# Fitting a helical minibinder to a bacterial beta sheet

A phenylalanine lies exposed on a beta sheet, the only aromatic side chain in a binding site where hydrophobic residues are bordered by polar and charged ones. It belongs to our target, an inositol-tetrakisphosphate 1-kinase N-terminal domain-containing protein from Bacillota.

Target sequence: MKLIPLRQAQMKWLNSTKQKKFVSIKLLTFKKDRSVQIRKTQEGYVLFEQGYLDQMILLDEKNAKKQLKDAFLREFPRSTRLYIQEGGV

The starting minibinder has 69 residues: QEPESAREEARILRALRILFRLFWEEGDERLRRTFERMARRYPREYGEDFARRLAREIARIIREFERAQ

Computed backbone of the complex, before any changes:
């Protein structure tokens, strides 16, 4: 599990579903007490949020960028680096 | 209900179905807790018809896994 700067993590997060071979991406705080994850499923992309919220949503194609951005900003307000876990790449 | 809220309700029902299947398959305690929290919240918000549809979907998934064993 690799620790990367917040800005790099945000860029990878917001662009993740545009990759041809995308499977999953998970970002975690240093303490691993908050996280966001996108997973590709047969029914679409699902967004897991664990931290200030505890939920899963099915990404809405029309609002996907906003949904991803909102989850990222909500869970990582004071983070400077995040752990990253990527599947399929 | 307006068409937008009906779409949102259907999306949430689908999300709950996907989440249940994932936590059942993986045995992940965090996914189970997420499912339980959402499964308490949304039937209160959307009413008994939603609750019955959710229960039907869960029962269908359980039967599916029982056959696969």
């Amino acid at each position: 599990m690799k620790l990367i700067p917040l800005r790099q993590a945000q860029m990878k997060w917001l662009n993740s579903t545009k990759q041809k071979k995308f499977v999953s991406i998970k970002l975690l705080t240093f303490k691993k007490d908050r996280s966001v994850q996108i997973r590709k499923t047969q029914e679409g992309y699902v967004l897991f949020e664990q931290g200030y919220l505890d939920q899963m949503i099915l990404l809405d194609e029309k609002n996907a960028k906003k949904q991803l951005k909102d989850a990222f900003l909500r869970e990582f307000p004071r983070s400077t680096r995040l752990y990253i876990q990527e599947g399929g790449v | 209900q307006e068409p937008e809220s009906a779409r949102e309700e259907a999306r949430i029902l689908r999300a709950l179905r996907i989440l249940f299947r994932l936590f059942w398959e993986e045995g992940d305690e965090r996914l189970r807790r997420t499912f339980e929290r959402m499964a308490r919240r949304y039937p209160r918000e959307y009413g008994e018809d939603f609750a019955r549809r959710l229960a039907r979907e869960i029962a269908r998934i359980i039967r599916e896994f029982e056959r696969a064993q």

That phenylalanine is the target's Phe48, and the binder's first two helices lie against the sheet around it. Each design below alters the running best, initially the starting sequence, and is compared with it. All structures and outcomes here are computed, with binding judged from modelled complexes rather than measured.

## The helices over Phe48 and Met56

What does Ile18Leu/Leu19Phe/Glu26Asp do to helix 1? The binder's Ile18 rests against the target's Glu43, Val46, Met56 and Leu58, Leu19 touches Met56, and Glu26 forms a salt bridge with Arg39. Predicted binding is much weaker, and the binder has no reliable placement. Crowding by the larger phenylalanine is one possible cause, but the changes cannot be separated.

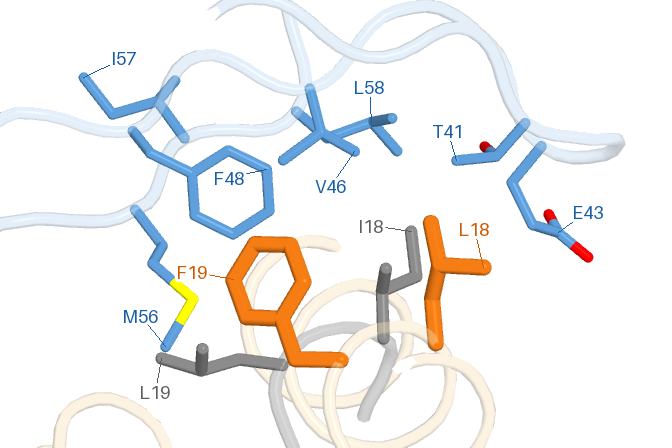
Ile18Leu/Leu19Phe, with old side chains in gray, new ones in orange, and target residues including Val46, Phe48 and Met56 in blue. Only one of the repeated predictions is pictured each time, with dashes for its possible hydrogen bonds; the discussion ignores those that don't recur across predictions.

How about Leu31Ile/Glu64Asp? Leu31 in helix 2 sits on the target's Phe48, while Glu64 in helix 3 makes no lasting target contact. The modelled interaction gets far weaker, leaving the pose uncertain. Both changes are chemically modest, and the contacts do not explain so large a loss.

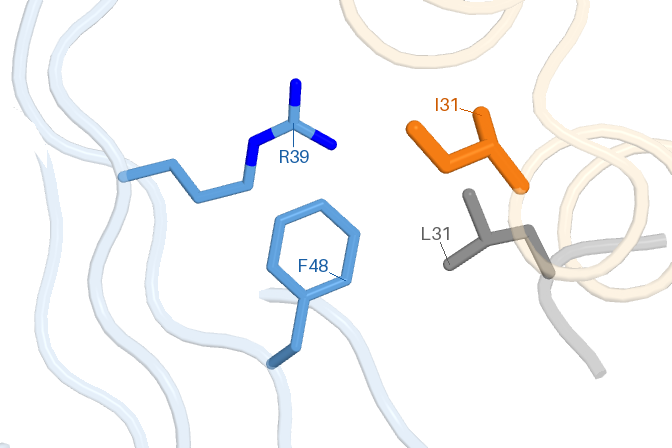
Leu31Ile beside the target's Arg39 and Phe48.

What happens with Leu22Ile/Met38Leu? Leu22 in helix 1 only grazes the target's Arg39 and Phe48, and Met38 in helix 2 lies against Gln55 and Met56. Predicted binding is again much weaker, with no dependable complex. Both changes alter side-chain branching, which may disturb how the helices settle on the sheet.

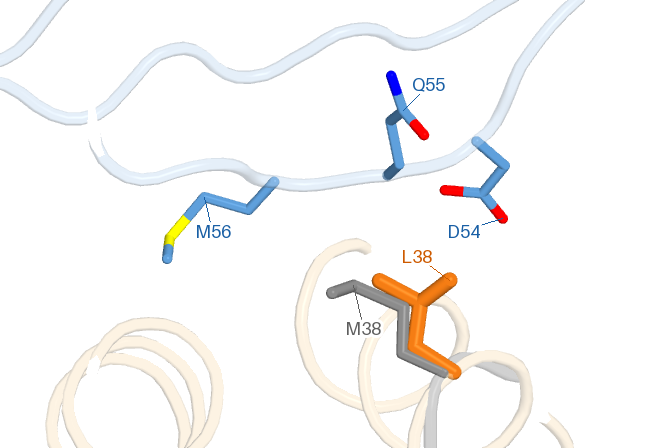
Met38Leu, laid onto the earlier design's pose, near the target's Asp54, Gln55 and Met56.

Where does Ala15Val/Thr34Gln/Met38Leu lead? Ala15 in helix 1 brushes the target's Met56 and Leu58. In helix 2, Thr34 hydrogen-bonds to Asp54 and touches Gln55, and Met38 contacts Gln55 and Met56. The modelled interaction weakens sharply. No convincing pose emerges to show which change is responsible.

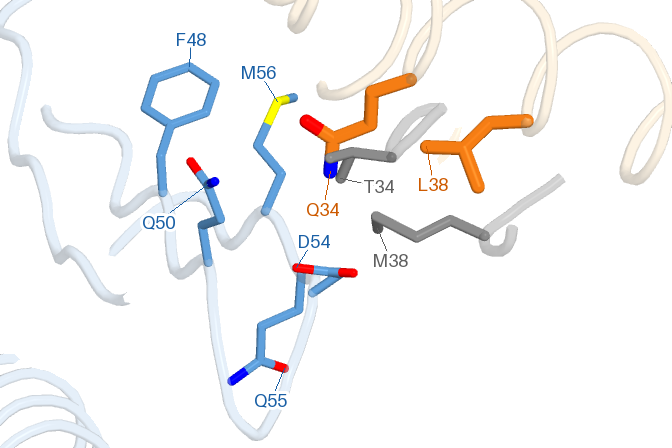
Thr34Gln/Met38Leu with the target's Gln50, Asp54, Gln55 and Met56.

And Ala15Val/Leu19Ala/Thr34Gln? Ala15 again starts with light contact to the target's Met56 and Leu58, Thr34 meets Asp54 and Gln55, and Leu19 leans on Met56. Predicted binding is much stronger, and this design becomes the running best.

Val15 now packs against the target's Met56, Ile57 and Leu58, while Ala19 still reaches Met56. Gln34 hydrogen-bonds to Gln50, Asp54 and the backbone of Glu49 and Gln55, as suits a long side chain whose amide can both donate and accept. The previous design also had Val15 and Gln34, so the difference lies in shrinking residue 19, keeping Met38, or both. Plausibly, alanine lets the helix sit close enough for its neighbors to engage.

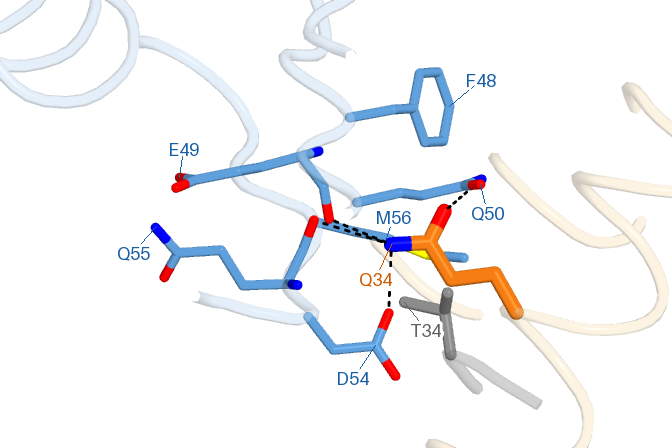
Thr34Gln among the target's Glu49, Gln50, Asp54 and Gln55.

How does Leu22Ile/Leu31Ile fare on this background? Both leucines touch the target's Phe48, and Leu22 now also meets Thr41. The modelled interaction gets stronger, so both changes are carried forward. The isoleucines stay on Phe48, Ile22 rests against Arg39, and the binder's Arg30 gains a backbone hydrogen bond to the target's Gln50. Each change appeared earlier in a design predicted to bind far more weakly, which suggests that their effect depends on the surrounding sequence.

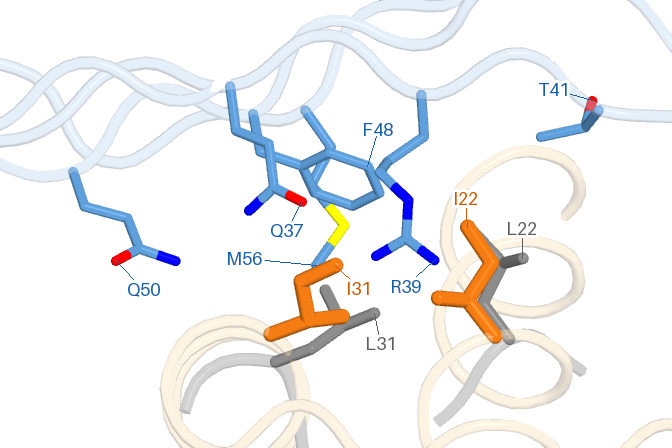
Leu22Ile/Leu31Ile around the target's Arg39, Thr41 and Phe48.

What comes of Ile22Ser/Glu26Tyr/Met38Ile? Ile22 contacts the target's Arg39 and Phe48, Glu26 pairs with Arg39, and Met38 lies on Met56. Predicted binding falls steeply, and the placement becomes unreliable. Serine offers little hydrophobic surface and tyrosine lacks glutamate's charge, so packing and a salt bridge are probably lost together. The part played by Ile38 is unknown.

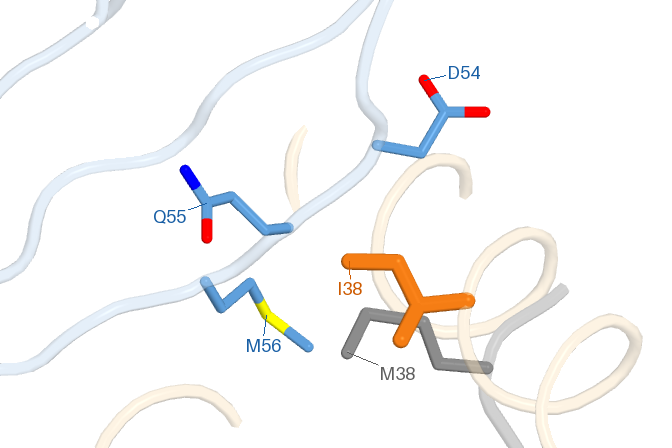
Met38Ile next to the target's Asp54, Gln55 and Met56.

## Helix 2 and the polar patch around Asp54

What is the effect of Ile31Leu/Gln34His? Ile31 sits on the target's Phe48, while Gln34 bonds to Gln50, Asp54 and the nearby backbone. The modelled interaction gets weaker. Leu31 still touches Phe48, and His34 keeps the hydrogen bond to Asp54 but loses those to Gln50 and the backbone. A rigid ring probably cannot match the reach of glutamine's amide, though the return to leucine may also contribute.

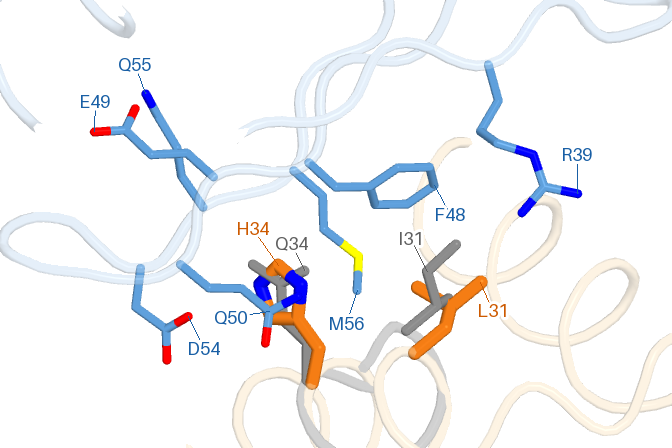
Ile31Leu/Gln34His facing the target's Phe48, Gln50 and Asp54.

What if Gln34Lys/Arg37Asn moves a positive charge along helix 2? Gln34 holds its hydrogen-bond network, and Arg37 forms a salt bridge with the target's Asp54. Predicted binding is far weaker. Lys34 takes over the pairing with Asp54 and bonds to Gln50 and the Glu49 backbone, but misses the Gln55 backbone. Asn37 makes no steady contact, and the binder's Asp28 loses its salt bridge to the target's Arg39. The new charge pair apparently cannot repay these losses.

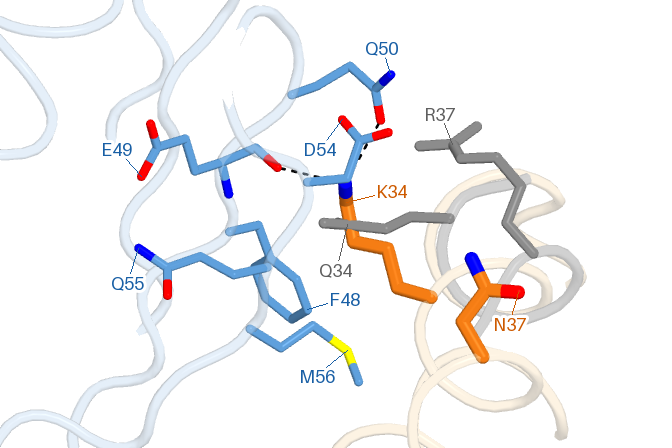
Gln34Lys/Arg37Asn near the target's Glu49, Gln50, Asp54 and Gln55.

## The target-facing side of helix 1

How does the interface respond to Ile18Lys/Ala19Leu/Arg37Thr? Ile18 lies against the target's Thr41, Glu43 and Val46, Ala19 against Phe48 and Met56, and Arg37 pairs with Asp54. The modelled interaction gets much weaker, with no trustworthy pose. Possible causes include a charge placed on a partly hydrophobic surface, renewed bulk at position 19 and the missing salt bridge.

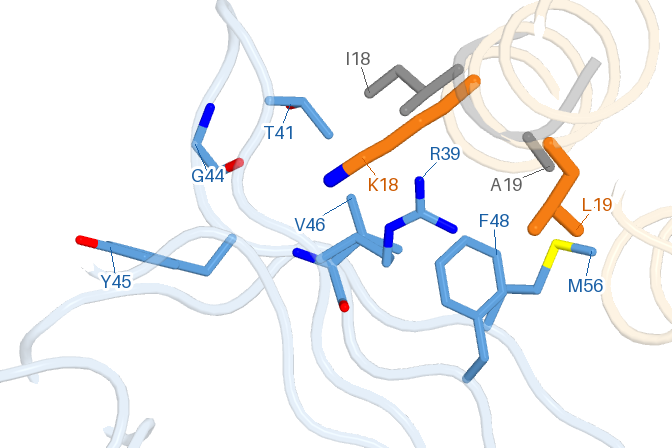
Ile18Lys/Ala19Leu, laid onto the earlier design's pose, with the target's Thr41, Val46, Phe48 and Met56.

What about Ile18Ser/Ile22Arg/Gln34Lys? Between them, the isoleucines cover the target's Arg39, Thr41, Glu43, Val46 and Phe48, while Gln34 bonds into the polar patch. Predicted binding is much weaker, and the binder finds no settled position. Serine likely gives up packing, and an arginine at position 22 would bring its charge close to the target's own Arg39. Lys34 may add to the cost.

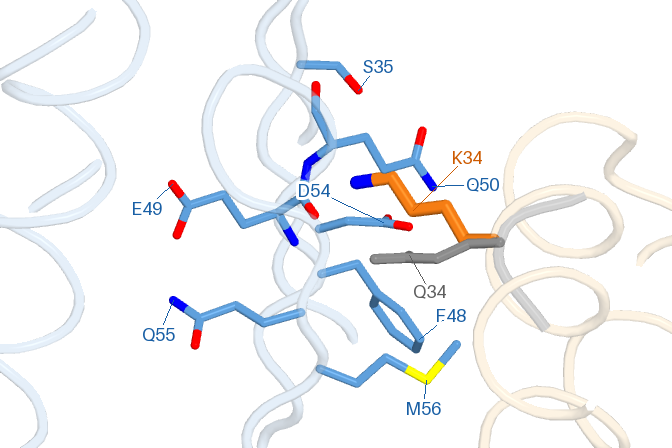
Gln34Lys, laid onto the earlier design's pose, among the target's Glu49, Gln50 and Asp54.

Where does Arg14Lys/Ala19Trp/Glu26Gln take the design? Arg14 pairs with the target's Glu43 and touches Leu58, Ala19 faces Phe48 and Met56, and Glu26 pairs with Arg39. The modelled interaction weakens greatly, leaving the complex ill defined. Tryptophan is probably too large for alanine's space, and neutral Gln26 cannot form a salt bridge.

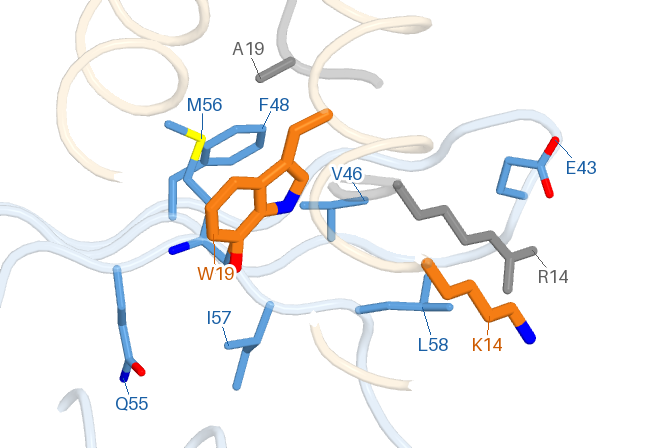
Arg14Lys/Ala19Trp with the target's Glu43, Phe48, Met56 and Leu58.

What do the rings of Ile18His/Ala19Phe bring? Ile18 contacts the target's Thr41, Glu43 and Val46, and Ala19 meets Phe48 and Met56. Once more, predicted binding is far weaker and the pose is uncertain. An aromatic partner for Phe48 can sound attractive, but bulky rings here may hold the helix away from the sheet.

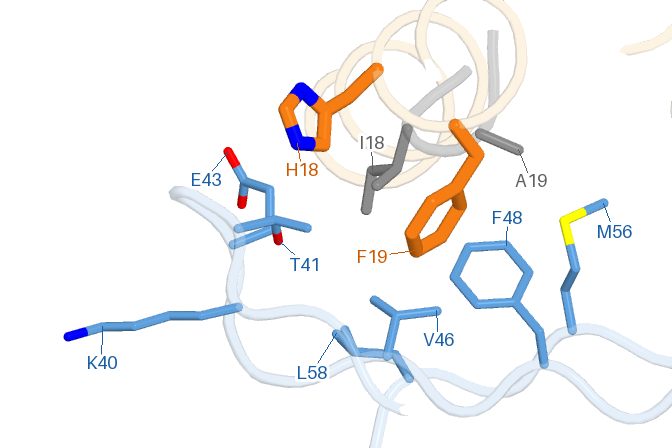
Ile18His/Ala19Phe over the target's Thr41, Val46, Phe48 and Met56.

## The Met56 strand and the charged rim

How does Met38Leu/Pro43Ser/Ile58Val turn out? Met38 rests on the target's Met56, while the binder's Pro43 in helix 2 and Ile58 in helix 3 have no consistent target contact. The modelled interaction gets stronger, and all three changes join the running best.

Leu38 spreads its contact over the target's Asp54, Gln55 and Met56. Val15 regains Ile57, and Ile18 trades Val46 for Leu58. Leucine may fit well now that its neighbors have changed, since Met38Leu also featured in two earlier setbacks. The changes away from the interface could equally help by adjusting the helical bundle.

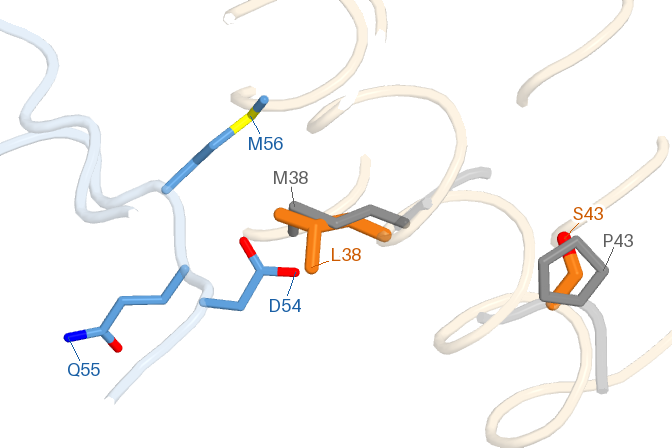
Met38Leu/Pro43Ser with the target's Asp54, Gln55 and Met56.

What follows from Arg14His/Glu26Asp? Arg14 forms a salt bridge with the target's Glu43 and leans on Leu58, while Glu26 pairs with Arg39. Predicted binding is about the same, and the running best stays. His14 hydrogen-bonds to Glu43, Asp26 keeps the bridge to Arg39, and the binder's Asp28 gains one to the target's Lys26. These positions seem tolerant when their polar partners remain engaged.

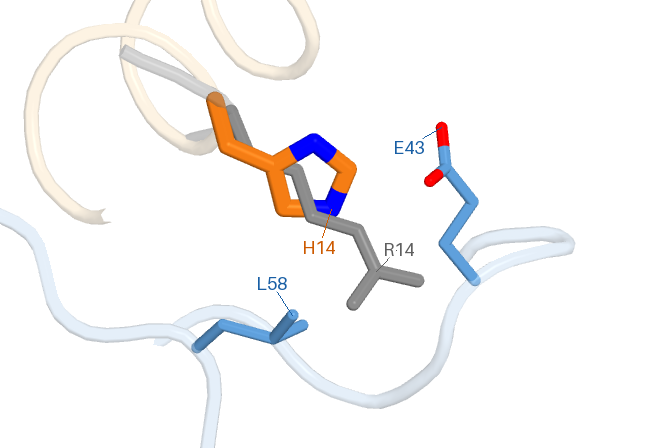
Arg14His beside the target's Glu43 and Leu58.

What does Leu16Ile/Arg17Leu/Ala19Ile do? Leu16 just skims the target's Met56, Arg17 pairs with Glu43, and Ala19 sits against Phe48 and Met56. The modelled interaction becomes much weaker, without a reliable pose. Leu17 cannot keep the salt bridge, and branched Ile19 probably crowds the sheet.

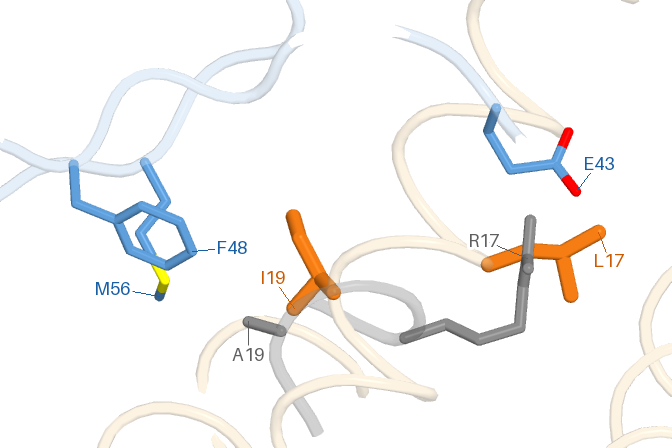
Arg17Leu/Ala19Ile near the target's Glu43, Phe48 and Met56.

## The whole interface

The best design overall carries Ala15Val/Leu19Ala/Leu22Ile/Leu31Ile/Thr34Gln/Met38Leu/Pro43Ser/Ile58Val. Its predicted binding is much stronger than that of the starting design, and its interface is modelled with confidence.

Its sequence: QEPESAREEARILRVLRIAFRIFWEEGDERIRRQFERLARRYSREYGEDFARRLAREVARIIREFERAQ

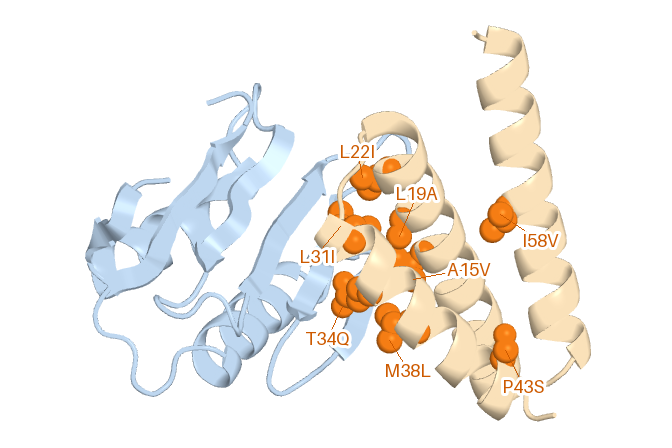
The whole final complex, with the target in pale blue, the binder in pale orange and side chains that differ from the start as orange spheres.

Against this target, the predictions favor a compact aliphatic face. The binder's Val15, Ile18 and Leu38 cover the surface around the target's Met56 and Leu58, while Ile22 and Ile31 meet Phe48. In the middle, binder position 19 appears to need a small side chain. Every design that enlarges Ala19 has much weaker predicted binding, although each carries other changes too.

At binder position 34, the predictions favor glutamine, whose amide reaches both side chains and backbone in the target's polar patch. Around the rim they favor complementary charges: the binder's Arg14 and Arg17 for the target's Glu43, Glu26 and Asp28 for Arg39, and Arg37 for Asp54. His14 and Asp26, tried together, serve about as well.

The models argue against bulk at position 19, polar or charged residues at 18 and 22, histidine or lysine at 34, and rim changes that leave a target charge without its partner. These lessons come from changes made in combination, so a substitution that accompanies a predicted loss on one background can deserve another look once its neighbors have changed.